# Editing a minibinder against an actinomycete transcriptional regulator

The target is a transcriptional regulator from Actinomycetes, or possibly one domain of it.

Target sequence: MNTYTARATREENWWTITVDEVPGLFTQAKRLDQIPSMVRDALTLFPEVETNPDQAQINVIPDPTYADKAAMVIKLQHASQAAQEKATAAAHATAKDFYHSGLTYRDIGKLLEVSFQHAQKLASTS

Starting binder sequence: MSREEEADLKRGELLRKMNLVGKKIAANPDEKNEEIKAEVRQILADFEEIVKEYGKELAALESFMKILKKYLQ

In silico complex, binder last:
């Protein structure tokens, strides 16, 4: 199975595509999700490079204008998810410690800024 | 046939010619080749003729035509 790098540049309401591994290959698509099929179609003109175009894996890389901004958002989203998972684990561990120290669920909830029902759930689940 | 469908057919024909010429150029990048230059000139002439009628719909091919023009230098 061959993998191809399709670089997409936005021009006049089209994505214009070149492929790193196939010098001279050019194609276009209106949407990013259409790029793999358009590259596979163009590969039929390059049988010396790819004998099975339908099975080619196409890795699409949008130009830095769009890709860098999108990557920053994805990075922040991943950091937010990781922080939430860490906070959840800490809340469970802390609620259990407080309960074993003799605190009521109402006091645990006040300390952790959650309802007493949420504090009970945190302290009693694994 | 609609104007959009006609433009798509013309785009497909040009893309096919551009890929075949691009393959030849890539195979012999350091050679000055008058046969390939003649093919590039024909593609550019075809684009100029078609853009007179379908210019707006074919504008996205302009960057590729600039690359082909540089080959002739």
């Amino acid at each position: 199975m061959n993998t191809y790098t399709a670089r997409a540049t936005r021009e006049e309401n089209w994505w214009t595509i070149t492929v790193d591994e196939v010098p001279g290959l050019f194609t276009q698509a209106k949407r990013l999700d259409q790029i793999p099929s358009m590259v596979r179609d163009a590969l039929t003109l390059f049988p010396e490079v790819e004998t099975n175009p339908d099975q080619a894996q196409i890795n699409v890389i949008p130009d830095p204008t769009y890709a860098d901004k999108a990557a920053m958002v994805i990075k922040l989203q991943h950091a937010s998810q990781a922080a939430q998972e860490k906070a959840t684990a800490a809340a469970h561990a802390t609620a259990k410690d407080f309960y074993h120290s003799g605190l009521t669920y109402r006091d645990i909830g006040k300390l952790l800024e959650v309802s007493f029902q949420h504090a009970q759930k945190l302290a009693s689940t694994s | 046939m609609s104007r959009e469908e006609e433009a798509d057919l013309k785009r497909g024909e040009l893309l096919r010619k551009m890929n075949l010429v691009g393959k030849k150029i890539a195979a012999n990048p350091d050679e000055k080749n008058e046969e390939i230059k003649a093919e590039v000139r024909q593609i550019l002439a075809d684009f100029e003729e078609i853009v007179k009628e379908y210019g707006k719909e074919l504008a996205a091919l302009e960057s590729f035509m600039k690359i082909l023009k540089k080959y002739l230098q």

Every structure and effect described here comes from a computed prediction of the interface, and none has been measured.

1. Problem: With the starting binder as the template, what does p.Arg11Tyr/p.Asn19Met do? Solution: It is expected to hurt greatly. In the template's first helix, Arg11 rests against target Trp14 and hydrogen-bonds to target Gln28. Binder Asn19 bonds to the backbone of target Phe26, nestled among that residue, Leu45 and Phe46. The variant cannot be placed reliably on the target, so its contacts are unknown, and neither edit can be singled out.

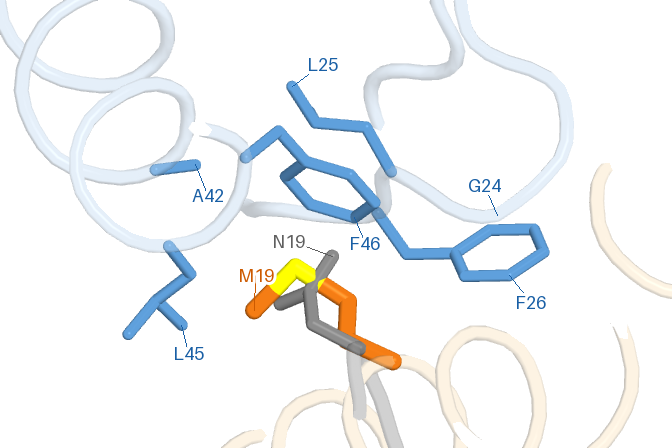
Binder edit p.Asn19Met near target Phe26, Leu45 and Phe46, with the old side chain gray, the new one orange and target residues blue. Throughout, dashed lines are the polar contacts of just the one model drawn; a bond that most other predictions lack is treated as absent in the text.

2. Problem: How does p.Arg11Ser/p.Arg16Ile, both in the first helix, compare with the template? Solution: The pair is expected to hurt. Binder Ile16 still touches target Leu45, as arginine does, but Ser11 keeps neither target Trp14 nor Gln28. Binder Ala59 also parts from target Glu12. Serine's short reach is a plausible cause, though the edits are not separated.

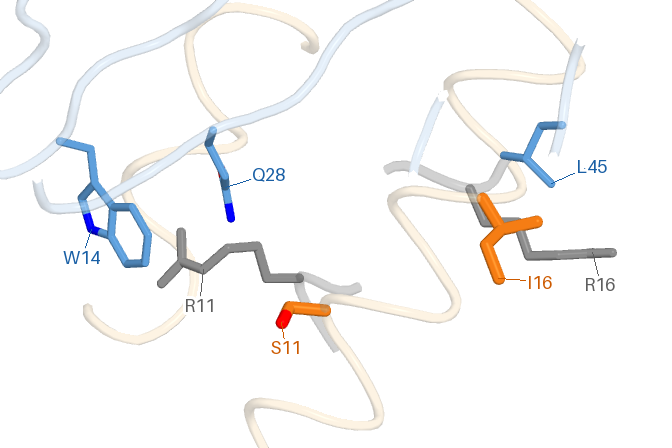
Binder edits p.Arg11Ser/p.Arg16Ile with target Trp14, Gln28 and Leu45.

3. Problem: What follows from p.Asn19Trp alone? Solution: This edit is expected to hurt badly. No dependable binding arrangement emerges. The bulky indole probably cannot fit where asparagine lies among target Phe26, Leu45 and Phe46, or reproduce its hydrogen bond to the target backbone.

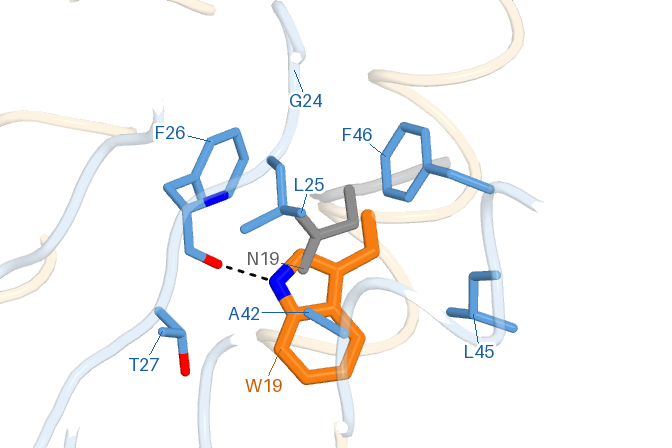
Binder edit p.Asn19Trp beside target Phe26, Leu45 and Phe46.

4. Problem: What is the effect of p.Leu15Ala/p.Lys23Glu in the first helix? Solution: The variant is expected to hurt severely. Template Leu15 only grazes target Phe26, Thr27 and Gln28. Binder Lys23 does more, lying along target Phe46, bonding to the backbone of target Leu45 and forming a salt bridge with target Glu48. A glutamate here may repel Glu48, but the variant's placement is too uncertain to show this, and shortening Leu15 could also matter.

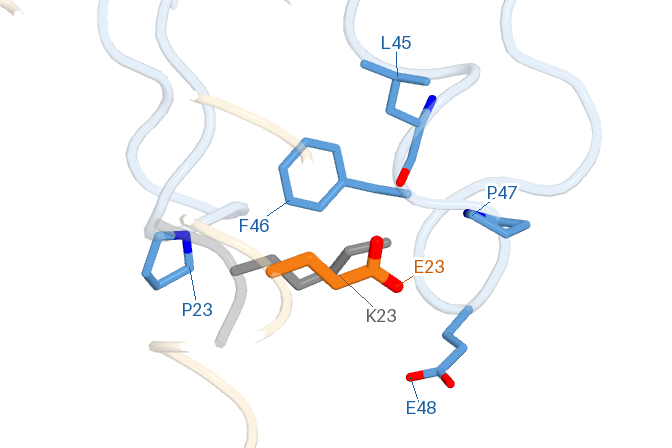
Binder edit p.Lys23Glu with target Leu45, Phe46 and Glu48.

5. Problem: How does the charge reversal p.Arg11Glu fare? Solution: On its own, it is expected to hurt greatly. The prediction no longer settles on a trustworthy complex. Arginine's flat, positive end suits an aromatic ring such as target Trp14, and a shorter, negative side chain is presumably a poor substitute.

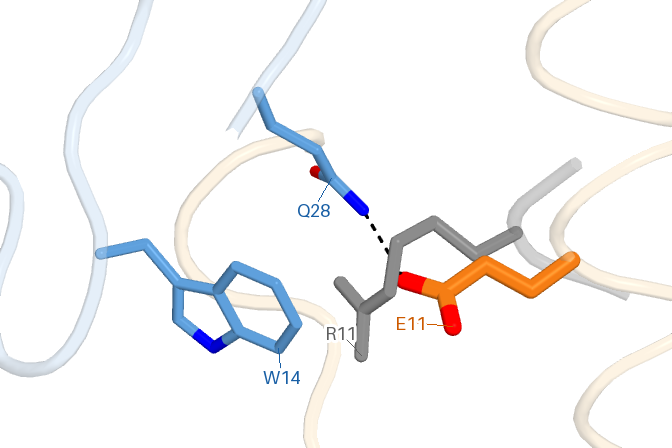
Binder edit p.Arg11Glu beside target Trp14 and Gln28.

6. Problem: What does p.Glu4Asp/p.Ala26Val do at opposite ends of the first helix? Solution: It is expected to make little difference, and the template stays. Binder Asp4 loses glutamate's salt bridge to target Lys30, while Val26 meets target Pro23 as alanine does. That salt bridge appears dispensable, unless the valine offsets its loss.

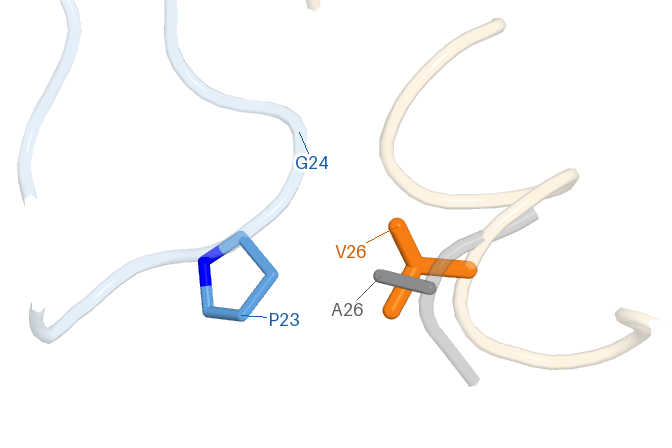
Binder edit p.Ala26Val near target Pro23 and Gly24.

7. Problem: What comes of p.Arg11His/p.Ala59His? Solution: Together the histidines are expected to hurt. Binder His11 stays against target Trp14 but lacks the bond to target Gln28. His59, in the binder's loop before the third helix, merely brushes target Glu12, where alanine makes firmer contact. Binder Glu4, Lys23 and Leu61 also lose contacts with target Lys30, Glu48 and Gln28, respectively, so the cost may be spread across the interface.

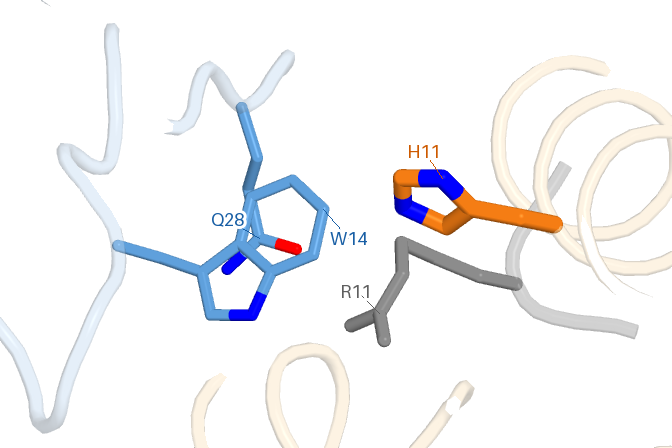
Binder edit p.Arg11His with target Trp14 and Gln28.

8. Problem: How does p.Lys23Trp alone change the prediction? Solution: The edit is expected to hurt. Tryptophan keeps contact with target Phe46 but gives up the salt bridge to target Glu48 and the bond to the backbone of target Leu45. Nonpolar contact apparently cannot replace what lysine's charged tip supplies.

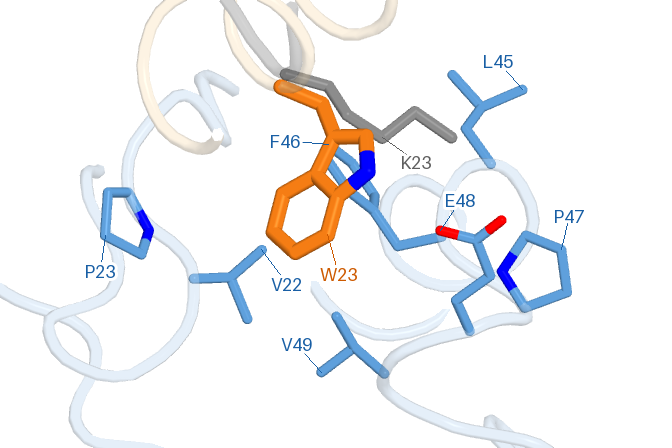
Binder edit p.Lys23Trp among target Leu45, Phe46 and Glu48.

9. Problem: Where does p.Glu4Met/p.Ala59Val leave the design? Solution: The expected effect is roughly neutral, so the template is unchanged. Neither new side chain holds a steady contact, leaving their former partners, target Lys30 and Glu12. Binder Ala60 picks up target Glu12 instead, and binder Glu62 gains a backbone hydrogen bond to target Glu11, although this brings like charges together. The loop seems able to adjust.

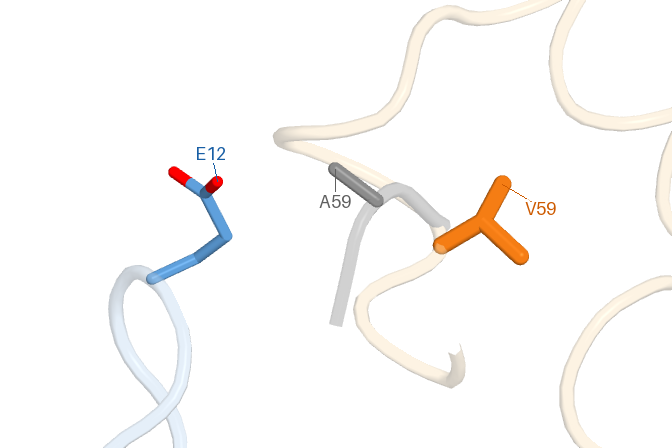
Binder edit p.Ala59Val beside target Glu12.

10. Problem: What happens with p.Asn19Ser/p.Ile67Arg? Solution: This pair is expected to help, and it becomes the template. Binder Ser19 preserves the bond to the backbone of target Phe26 and the contact with target Phe46, while binder Leu15 settles against target Thr27 and Gln28. In the third helix, Arg67 has no steady partner, where isoleucine skims target Phe26. A smaller residue at 19 may let the first helix sit closer, but the credit cannot be divided between the edits.

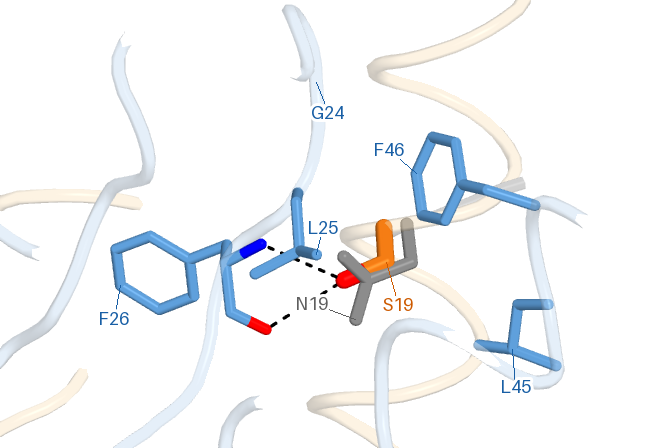
Binder edit p.Asn19Ser with target Phe26, Leu45 and Phe46.

11. Problem: How does the new template respond to p.Lys23Leu/p.Glu57Trp? Solution: These edits are expected to hurt badly. The variant has no reliable position on the target. Leucine cannot make lysine's polar bonds to target Leu45 and Glu48, which likely contributes. Added bulk at binder loop position 57, formerly just within reach of target Trp14, may contribute too.

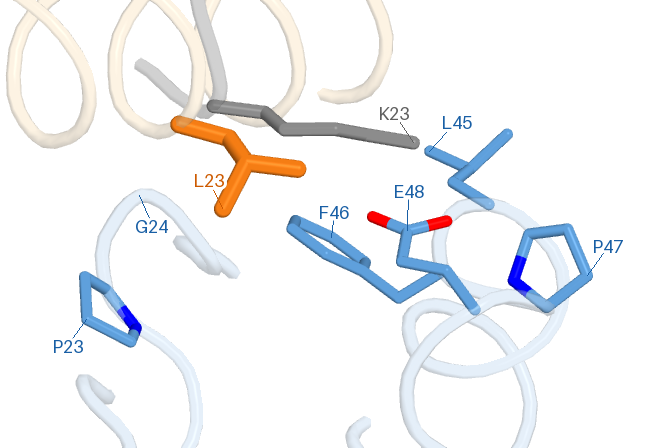
Binder edit p.Lys23Leu, laid onto the earlier design's pose, near target Leu45, Phe46 and Glu48.

12. Problem: What does p.Phe64His do in the third helix? Solution: It is expected to help and is carried forward. Like phenylalanine, histidine lies against target Phe26, but it also meets target Thr16 and hydrogen-bonds to the backbone of target Thr27. A ring with polar nitrogens seems to suit this partly polar surface. Elsewhere, binder Asp8 gains target Trp14 and Lys30, while some contacts lapse, including the bond from binder Ser63 to target Glu11.

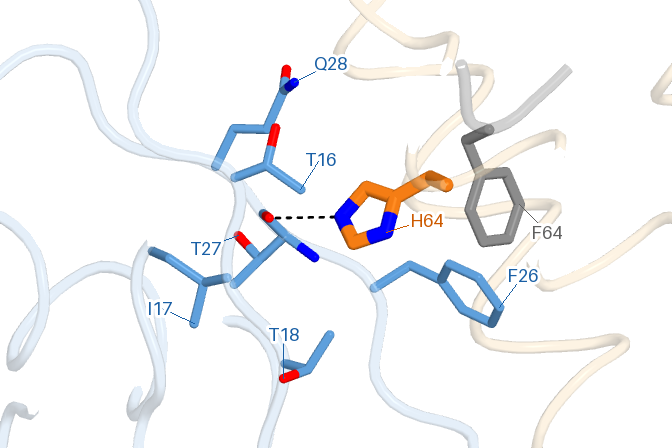
Binder edit p.Phe64His with target Thr16, Phe26 and Thr27.

13. Problem: What is predicted for p.Leu15Val/p.Arg16Leu? Solution: The combination is expected to hurt severely. In the template, Leu15 covers target Phe26, Thr27 and Gln28, and Arg16 leans on target Leu45. The variant yields no credible complex for comparison. Valine is shorter than leucine and less suited to a helix, a possible explanation, though losing the arginine may also count.

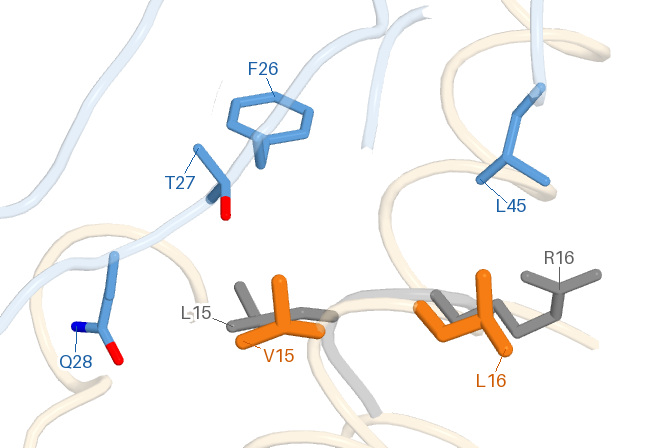
Binder edits p.Leu15Val/p.Arg16Leu near target Phe26, Thr27, Gln28 and Leu45.

14. Problem: How does p.Arg11Gln/p.Lys23His fare? Solution: It is expected to hurt greatly. Binder Gln11 bonds to target Gln28 but leaves target Trp14. Binder His23 retains target Phe46 and bonds to the backbone of target Pro23 instead of Leu45, with no salt bridge to Glu48. Backbone bonds from binder Ala60 and Glu62 vanish as well. The new contacts apparently do not repay the loss of two long, positive side chains.

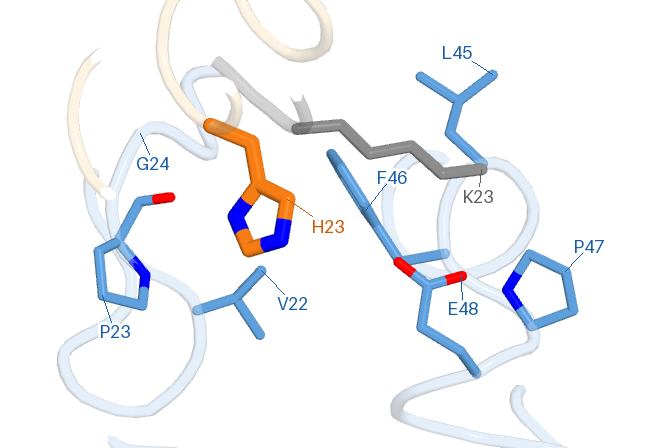
Binder edit p.Lys23His with target Pro23, Leu45, Phe46 and Glu48.

15. Problem: What results from p.Arg16Lys/p.Leu61Val? Solution: The pair is expected to hurt. Binder Lys16 keeps the contact with target Leu45, and Val61 in the loop, like leucine, hardly reaches target Glu11 and Gln28. Binder Ser63 and His64 even gain hydrogen bonds, so the contacts do not explain this result.

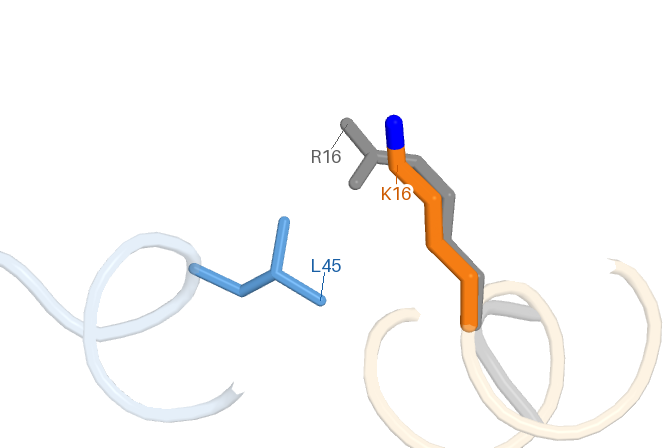
Binder edit p.Arg16Lys beside target Leu45.

16. Problem: What does p.Ala60Pro/p.Leu61Ser do in the loop? Solution: The variant is expected to help and becomes the template. Binder Pro60 gives up alanine's contacts with target Glu12 and Trp14 and its backbone bond to target Gln28. Binder Ser61, replacing a scarcely engaged leucine, hydrogen-bonds to target Thr16 and Gln28 and adds a backbone bond to the latter. Binder Glu57 and Ser63 gain bonds to target Trp14 and Glu11, respectively, while binder Asp8 loses its contacts. Proline may stiffen the loop while serine satisfies polar neighbors, but neither is tested alone.

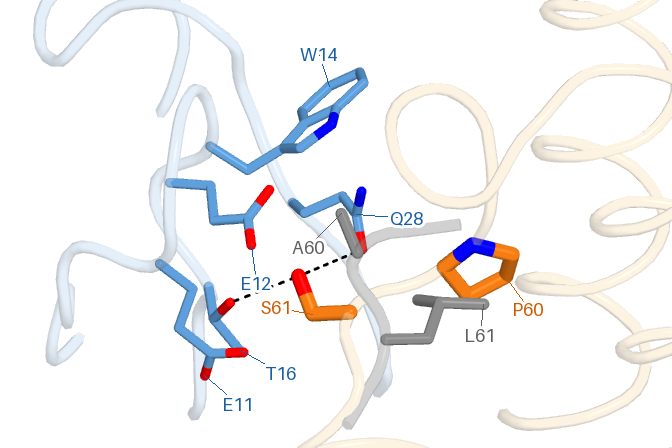
Binder edits p.Ala60Pro/p.Leu61Ser with target Glu11, Glu12, Trp14, Thr16 and Gln28.

The best design overall carries p.Asn19Ser/p.Ala60Pro/p.Leu61Ser/p.Phe64His/p.Ile67Arg. Together these edits are expected to help greatly relative to the start, and the interface is predicted with confidence.

Final binder sequence: MSREEEADLKRGELLRKMSLVGKKIAANPDEKNEEIKAEVRQILADFEEIVKEYGKELAPSESHMKRLKKYLQ

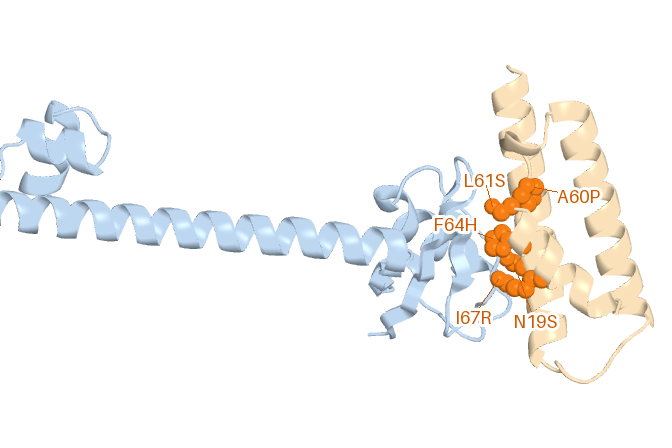
The whole final complex, with the target pale blue, the binder pale orange and side chains that differ from the start as orange spheres.

Against this target, the predictions favor a binder that surrounds target Phe26 and hydrogen-bonds to the nearby backbone. In the final model, binder Leu15, Met18, His64, Arg67 and Leu68 all contact that residue, and Arg67 also bonds to the backbone of target Pro23. On the binder's first helix, the favored residues are arginine at 11 against target Trp14, a small polar residue at 19 for the backbone of target Phe26, and lysine at 23 for target Leu45, Phe46 and Glu48. Binder Leu15 and Arg16 seem worth keeping, though they are changed only in pairs of edits.

Farther along the binder, the predictions favor histidine at 64 for the backbone of target Thr27, and Pro60 together with Ser61 facing target Thr16 and Gln28. Binder positions 4, 26 and 59 appear to tolerate some change. The predictions argue against bulk at 19 and against replacing the long, positive side chains at 11 and 23.